The site to be covered on this Actinomycetes GTP cyclohydrolase poses a mixed chemical problem. Acidic, basic and nonpolar side chains lie close together across a helical surface and a neighbouring strand, and a binder must make up for the water it displaces from any charge it covers.

The target sequence: MFLLLLHYDDGVLGELDALIPEHYAYVDRHMEAGTFLLTARRDPRVGGVILADGTDRARIEEITAEDPFLRTGRVRYEIIAIEPTRSALAGITV

The starting binder, a nanobody: QVQLVETGGGLVQPGGSLRLSCAASGFTGPLPLSGWARQVPGKGLEWVSYIYSNGDIYYQDSVKGRFTISRDNAKSTVYLQMNSLKPEDTAVYYCATAGYDSERNILGLSWGQGTQVTVSS

A model of the two together, with the target as the first chain:
Amino acid sequence: MFLLLLHYDDGVLGELDALIPEHYAYVDRHMEAGTFLLTARRDPRVGGVILADGTDRARIEEITAEDPFLRTGRVRYEIIAIEPTRSALAGITV
Amino acid sequence: QVQLVETGGGLVQPGGSLRLSCAASGFTGPLPLSGWARQVPGKGLEWVSYIYSNGDIYYQDSVKGRFTISRDNAKSTVYLQMNSLKPEDTAVYYCATAGYDSERNILGLSWGQGTQVTVSS
Repeated sequence: MFLLLLHYDDGVLGELDALIPEHYAYVDRHMEAGTFLLTARRDPRVGGVILADGTDRARIEEITAEDPFLRTGRVRYEIIAIEPTRSALAGITV
Repeated sequence: QVQLVETGGGLVQPGGSLRLSCAASGFTGPLPLSGWARQVPGKGLEWVSYIYSNGDIYYQDSVKGRFTISRDNAKSTVYLQMNSLKPEDTAVYYCATAGYDSERNILGLSWGQGTQVTVSS
């Protein structure tokens, strides 16, 4: 399982807002596939969070590169491998 | 250390052809996204073409049918074949890749130094 942290450069929010329809289409595609389990906007809006199922880091790197936000050149993904130990959410294998 | 090296730019007459190459090094795995952007004089940076690891390709409308992107995964190299070149294609062309930087634990775009393409009689 992976925790994906999105990091936005300063001053990019207007460009990201214009890409939101494409970004949500990307997110919805991977939620329907069962890969993305939760997505969230960070507060303050300096990035986002995605909880991703799977064990193949190379596949997660491919999936993150599909994000239209990445093509701005002003968004980065931090990819953190995690092992769930406890969960109150359905669909998380502990 | 991630490095991108572009080659193949130069001066060409209208209707001519050039092939750009970009060799990538310093990544720890396959490159999920590679492509070309250009800086046209008096304009901002614009995407020309990009290719995903699954084979999906984008072309800007003004280059469709004239430019072809391809890659050689064994050499970690992406190519842009530019045919039927026009004066409007004059720009600095930059290679860009999205790849995992293991030293920083991040995935983002990395850029080459740029190569000049000039289409003029």

All structures and outcomes here are computed predictions, untested by experiment. Numbering runs sequentially along each chain, with no antibody scheme. Mutations are in the binder, and the contact partners named are in the target. Each candidate is made from, and compared with, the best design so far, called the incumbent.

Q: P32 in CDR1 rests on the target's A65, while Y50 in CDR2 lies against R71 and hydrogen-bonds to it. Predicted gain, loss or no change from P32S with Y50R?

A: A large loss. The binder cannot be placed reliably, so its new contacts are unknown. An arginine facing R71 may be repelled, though P32S could also be responsible.

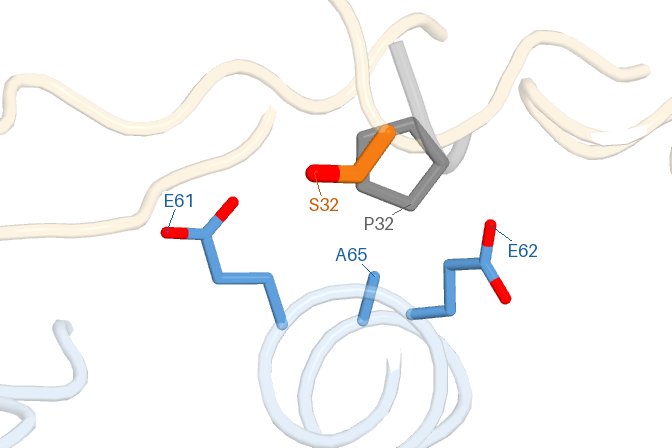
P32S, with the old side chain gray, the new one orange, and target residues E61, E62 and A65 blue. The close-ups each come from a single predicted structure, whose polar contacts are dashed; the description keeps to bonds found in a majority of the models.

Q: L33 in CDR1 only grazes A65. What would you expect L33I to do to binding, if anything?

A: It is predicted to weaken it. I33 meets R71, and the binder's A98 and L107 reach A65, but its Y52 leaves E66. Branching nearer the backbone may disturb the neighbouring fit.

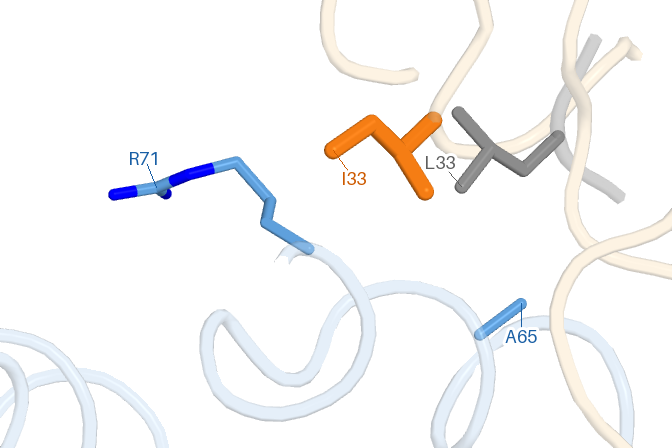
L33I beside target residues A65 and R71.

Q: In CDR3, L107 contacts E61 and L70 and pairs its backbone with that of Y77, while L109 covers L70, R71 and G73. Does L107R with L109V give better predicted affinity than the incumbent has?

A: No, far poorer predicted affinity, with no dependable placement. Adding charge and trimming a leucine probably spoils the nonpolar cover over the target's L70.

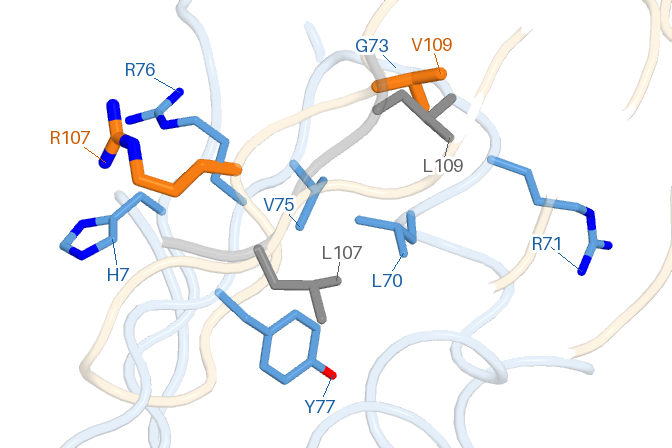
L107R and L109V, laid onto the earlier pose, near target residues L70, R71, G73 and Y77.

Q: In CDR3, A98 brushes A65, and N105 skims R57 and the stretch from Y77 to I80. Does A98M with N105F bring about stronger modelled binding?

A: No, modelled binding weakens greatly, and the binder's position is uncertain. Either larger side chain might crowd the interface.

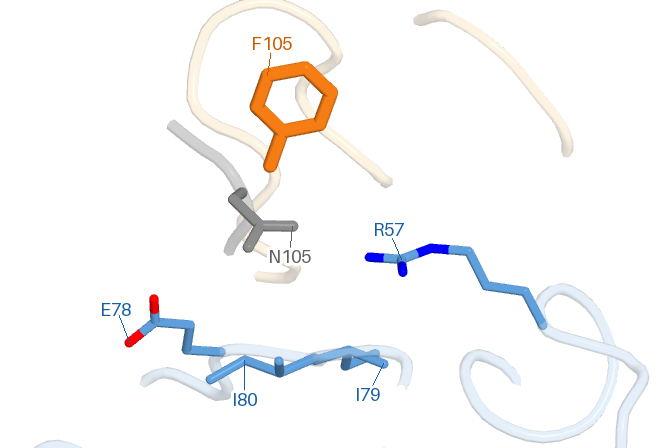
N105F beside target residues R57, E78, I79 and I80.

Q: Y52 in CDR2 leans on E66 and hydrogen-bonds to R71, while N105 lightly touches the strand. Predicted gain, loss or no change from Y52F with N105G?

A: A large loss, with no clear binding geometry. Phenylalanine lacks tyrosine's hydrogen-bonding hydroxyl and glycine can loosen a loop, so either could matter.

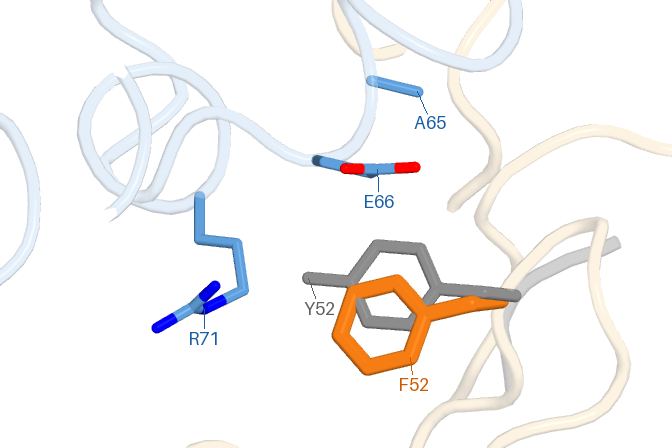
Y52F, laid onto the earlier pose, near target residues A65, E66 and R71.

Q: A98 scarcely reaches A65, and Y100 in CDR3 sits against E61. What would you expect A98D with Y100K to do to binding?

A: The prediction is much weaker binding, without a reliable complex. Lysine might suit the target's E61, but losing the ring or burying an aspartate may cost more.

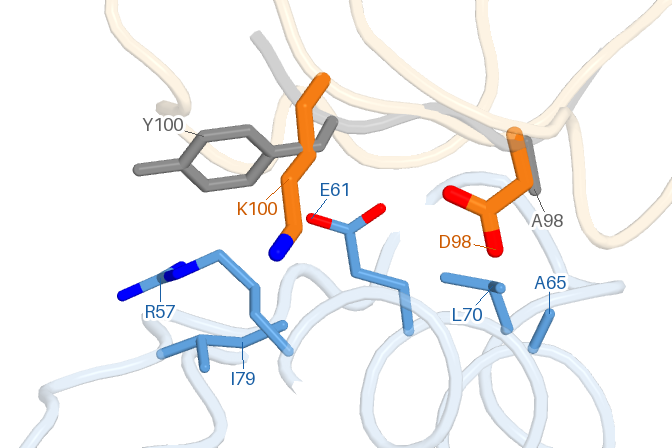
Y100K and A98D, laid onto the earlier pose, near target residues R57, E61, A65 and L70.

Q: P32 contacts A65, and Y100 contacts E61. Does P32Y with Y100W give better computed affinity than the incumbent has?

A: Yes, better computed affinity, and both mutations are carried forward. Y32 spans E61, E62 and A65 and hydrogen-bonds to E61, while W100 touches both E61 and I79. The binder's L107 also reaches A65. The larger rings probably cover more surface, though neither can be credited alone.

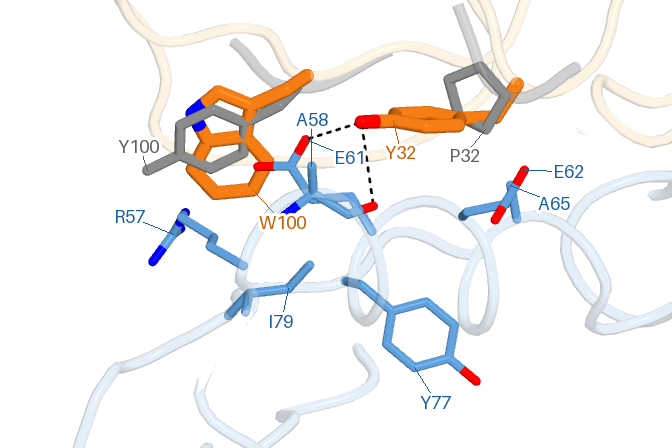
P32Y and Y100W among target residues E61, E62, A65 and I79.

Q: Y32 now lies across E61, E62 and A65, and W100 bridges E61 and I79. Does Y32N with W100M bring about stronger predicted binding?

A: No, predicted binding weakens sharply, and no trustworthy arrangement emerges. The smaller side chains presumably cannot replace the broad aromatic faces.

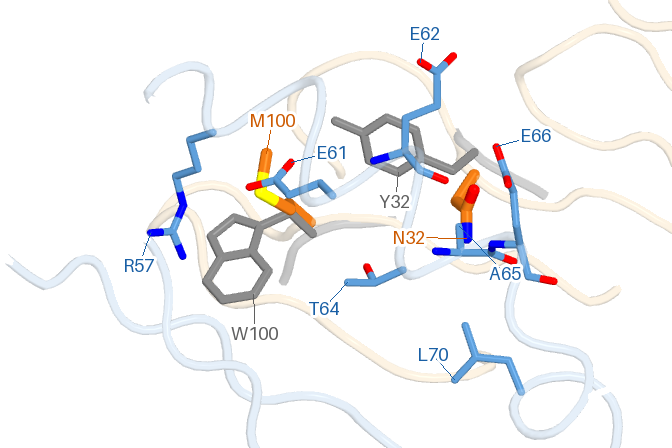
Y32N and W100M, laid onto the earlier pose, near target residues R57, E61, E62 and A65.

Q: L33 now grazes R71, while L107 contacts E61 and A65 and bonds to the Y77 backbone. Predicted gain, loss or no change from L33I with L107I?

A: A large loss. I33 meets A65, I107 trades A65 for I79 while keeping its backbone bond, and the binder's I106 reaches Y77. These contacts do not explain the result, although L33I has already fared poorly alone.

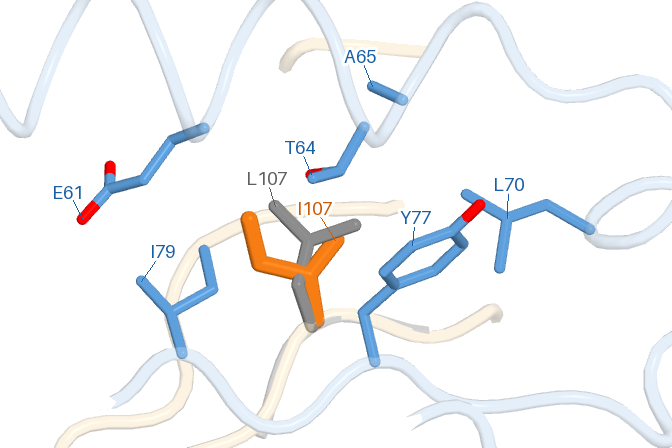
L107I among target residues E61, A65, Y77 and I79.

Q: Y52 hydrogen-bonds to R71, and A98 has no consistent partner. How would you expect Y52S with A98S to affect binding?

A: It is predicted to weaken it greatly, leaving the binder's placement unresolved. Serine is probably too short to replace Y52 at R71, but A98S may contribute.

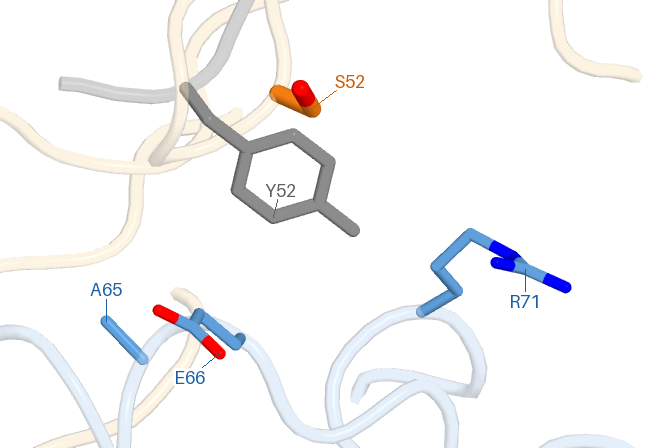
Y52S beside target residues A65, E66 and R71.

Q: Y32 hydrogen-bonds to E61 and covers E61, E62 and A65. Does Y32R give better predicted affinity than the incumbent has?

A: No, far poorer predicted affinity. R32 forms a salt bridge with E61 and keeps A65 but leaves E62. The binder's S53 now touches E62 without hydrogen-bonding to it. An exposed charge pair seemingly cannot repay the loss of the ring's fit.

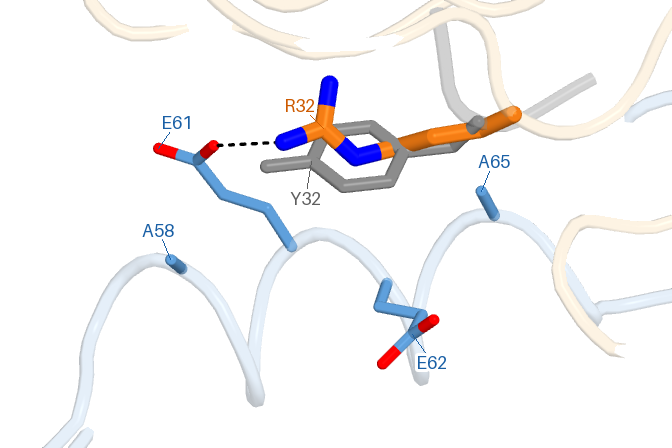
Y32R beside target residues A58, E61, E62 and A65.

Q: L107 sits against E61 and A65, its backbone paired with Y77. Does L107V bring about stronger modelled binding?

A: Yes, stronger binding is predicted, and this candidate becomes the incumbent. V107 keeps those contacts, while the binder's N105 gains hydrogen bonds to the I79 backbone and its I106 meets Y77. The shorter side chain may let CDR3 settle closer along the strand.

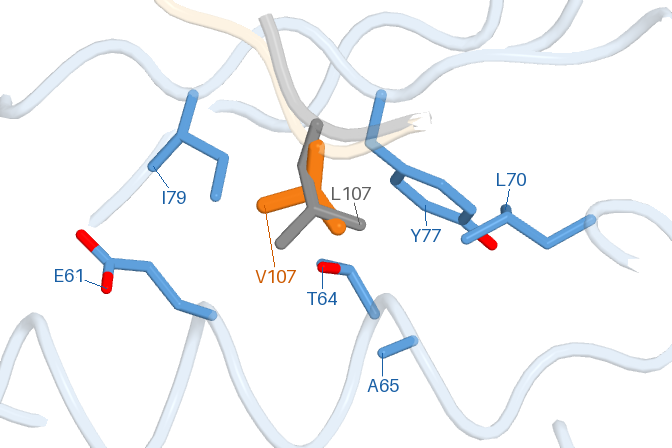
L107V among target residues E61, A65, Y77 and I79.

Q: A98 now just brushes L70. Predicted gain, loss or no change from A98I?

A: Essentially no change, so the incumbent stays. I98 contacts A65 and L70, and the binder's L33 meets R71, but its W100 and N105 lose their hold on I79. Gains on the helix appear to cancel losses on the strand.

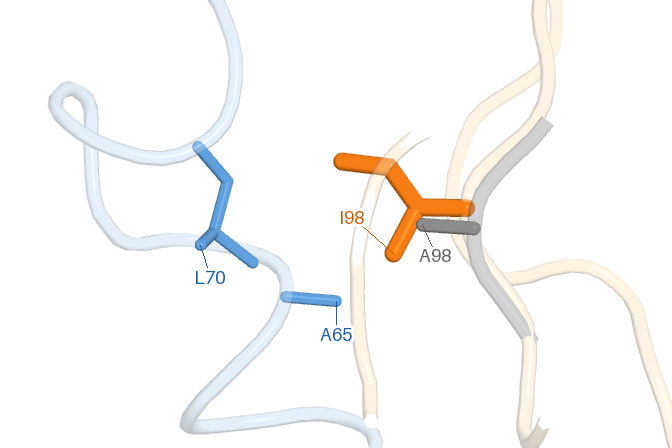
A98I beside target residues A65 and L70.

Q: W100 lies against R57, E61 and I79. What would you expect W100L to do to binding, if anything?

A: Much weaker binding is predicted. L100 keeps only E61, and the binder shifts. Its R104 forms a salt bridge with E61 and a backbone hydrogen bond with R57, but brings its positive charge near that arginine. Hydrogen bonds from Y32 to A58, Y52 to R71 and S53 to E62 disappear, suggesting that the large ring steadies the whole interface.

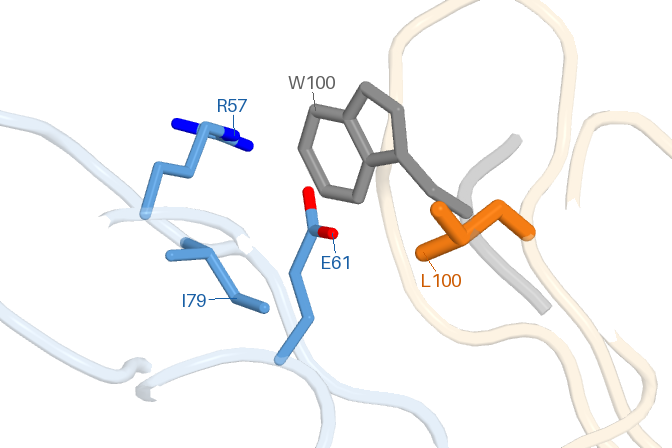
W100L beside target residues R57, E61 and I79.

Q: Y52 hydrogen-bonds to R71, and G108 in CDR3 skims L70, V75 and R76. Does Y52V with G108R give better computed affinity than the incumbent has?

A: No, far poorer computed affinity, with no credible placement. Valine's side chain cannot hydrogen-bond, and the new arginine may be repelled by the target's R76. Either could account for the loss.

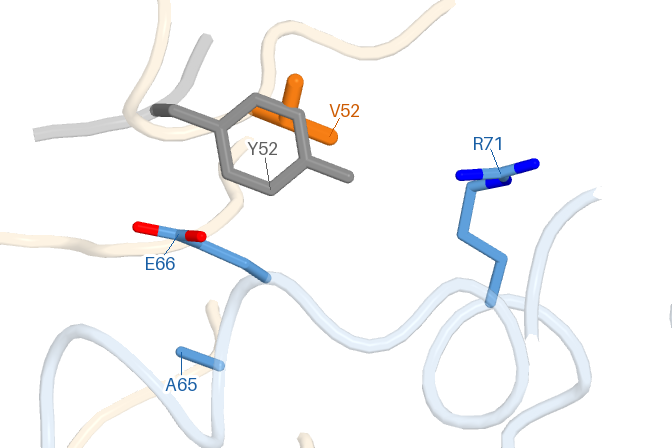
Y52V beside target residues A65, E66 and R71.

Q: L33 lightly touches A65 and R71, as G108 does L70, V75 and R76. Does L33F with G108E bring about stronger predicted binding?

A: Yes, predicted binding strengthens, and both mutations join the incumbent. F33 rests on R71, and E108 lies along R76 in a salt bridge. The binder's Y52 and S53 settle against E66 and E62 respectively, while its I106 leaves R76. Both new side chains plausibly suit an arginine partner, but their shares cannot be separated.

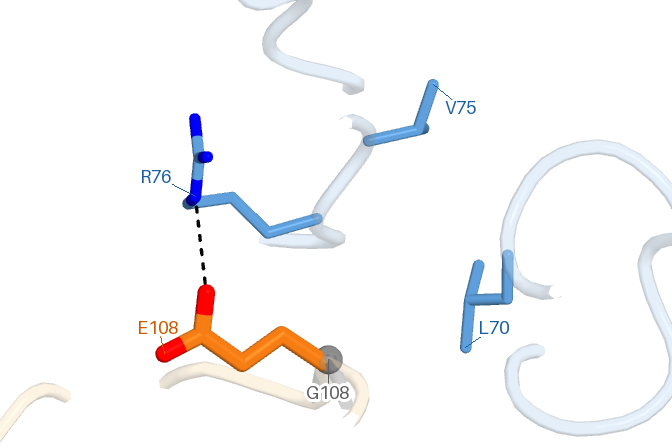
G108E beside target residues L70, V75 and R76.

Q: Y32 covers E61, E62 and A65 and hydrogen-bonds to E61 and the A58 backbone. Predicted gain, loss or no change from Y32G?

A: A large loss. G32 hardly reaches the helix. The binder's P30, S53 and A98 pick up contacts there, but its N105 loses the backbone pairing with I79, I106 leaves E78 and V107 leaves E61. The tyrosine seems to help position CDR3 as well.

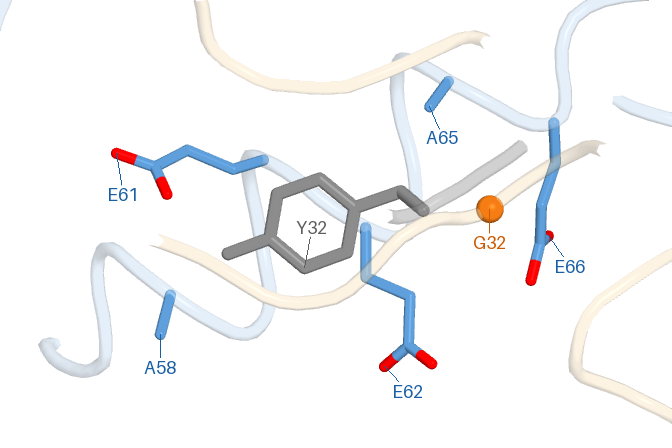
Y32G beside target residues A58, E61, E62 and A65.

The best design overall carries P32Y, L33F, Y100W, L107V and G108E. It is predicted to bind far better than the start, with a confidently modelled interface.

Its sequence: QVQLVETGGGLVQPGGSLRLSCAASGFTGPLYFSGWARQVPGKGLEWVSYIYSNGDIYYQDSVKGRFTISRDNAKSTVYLQMNSLKPEDTAVYYCATAGWDSERNIVELSWGQGTQVTVSS

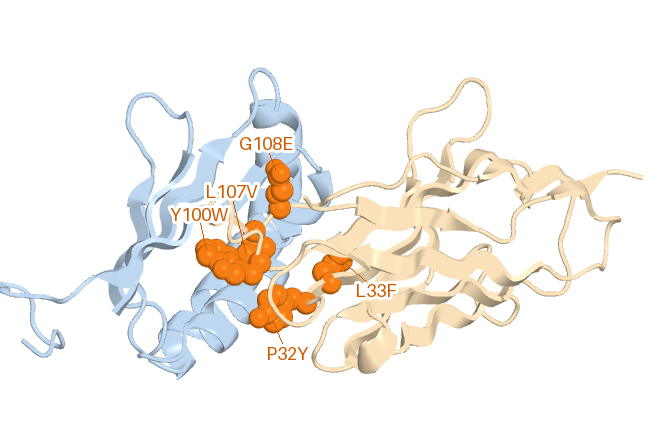
The whole final complex, with the target pale blue, the binder pale orange and the mutated side chains as orange spheres.

Along the target's helix, the predictions favor aromatic side chains. The binder's position 32 does best with tyrosine, which both covers and hydrogen-bonds to the acidic surface, and position 100 with tryptophan, which spans R57, E61 and I79. The binder's F33, framework W47, Y50 and Y52 surround the target's R71, while its S53 hydrogen-bonds to E62.

Along the strand, they favor backbone pairing from binder positions 105 and 107, with a compact valine at 107. An acid at 108 suits the target's R76, though it is tested only alongside L33F, and the retained leucine at 109 covers L70.

The predictions argue against replacing the rings at 32 and 100 with small or flexible side chains, even for a salt bridge, and against isoleucine at 33. Extra bulk at 98 shows no benefit. More tentatively, since these mutations come in pairs, they discourage removing the tyrosines at 50 and 52 or placing arginine near the target's R71 and R76.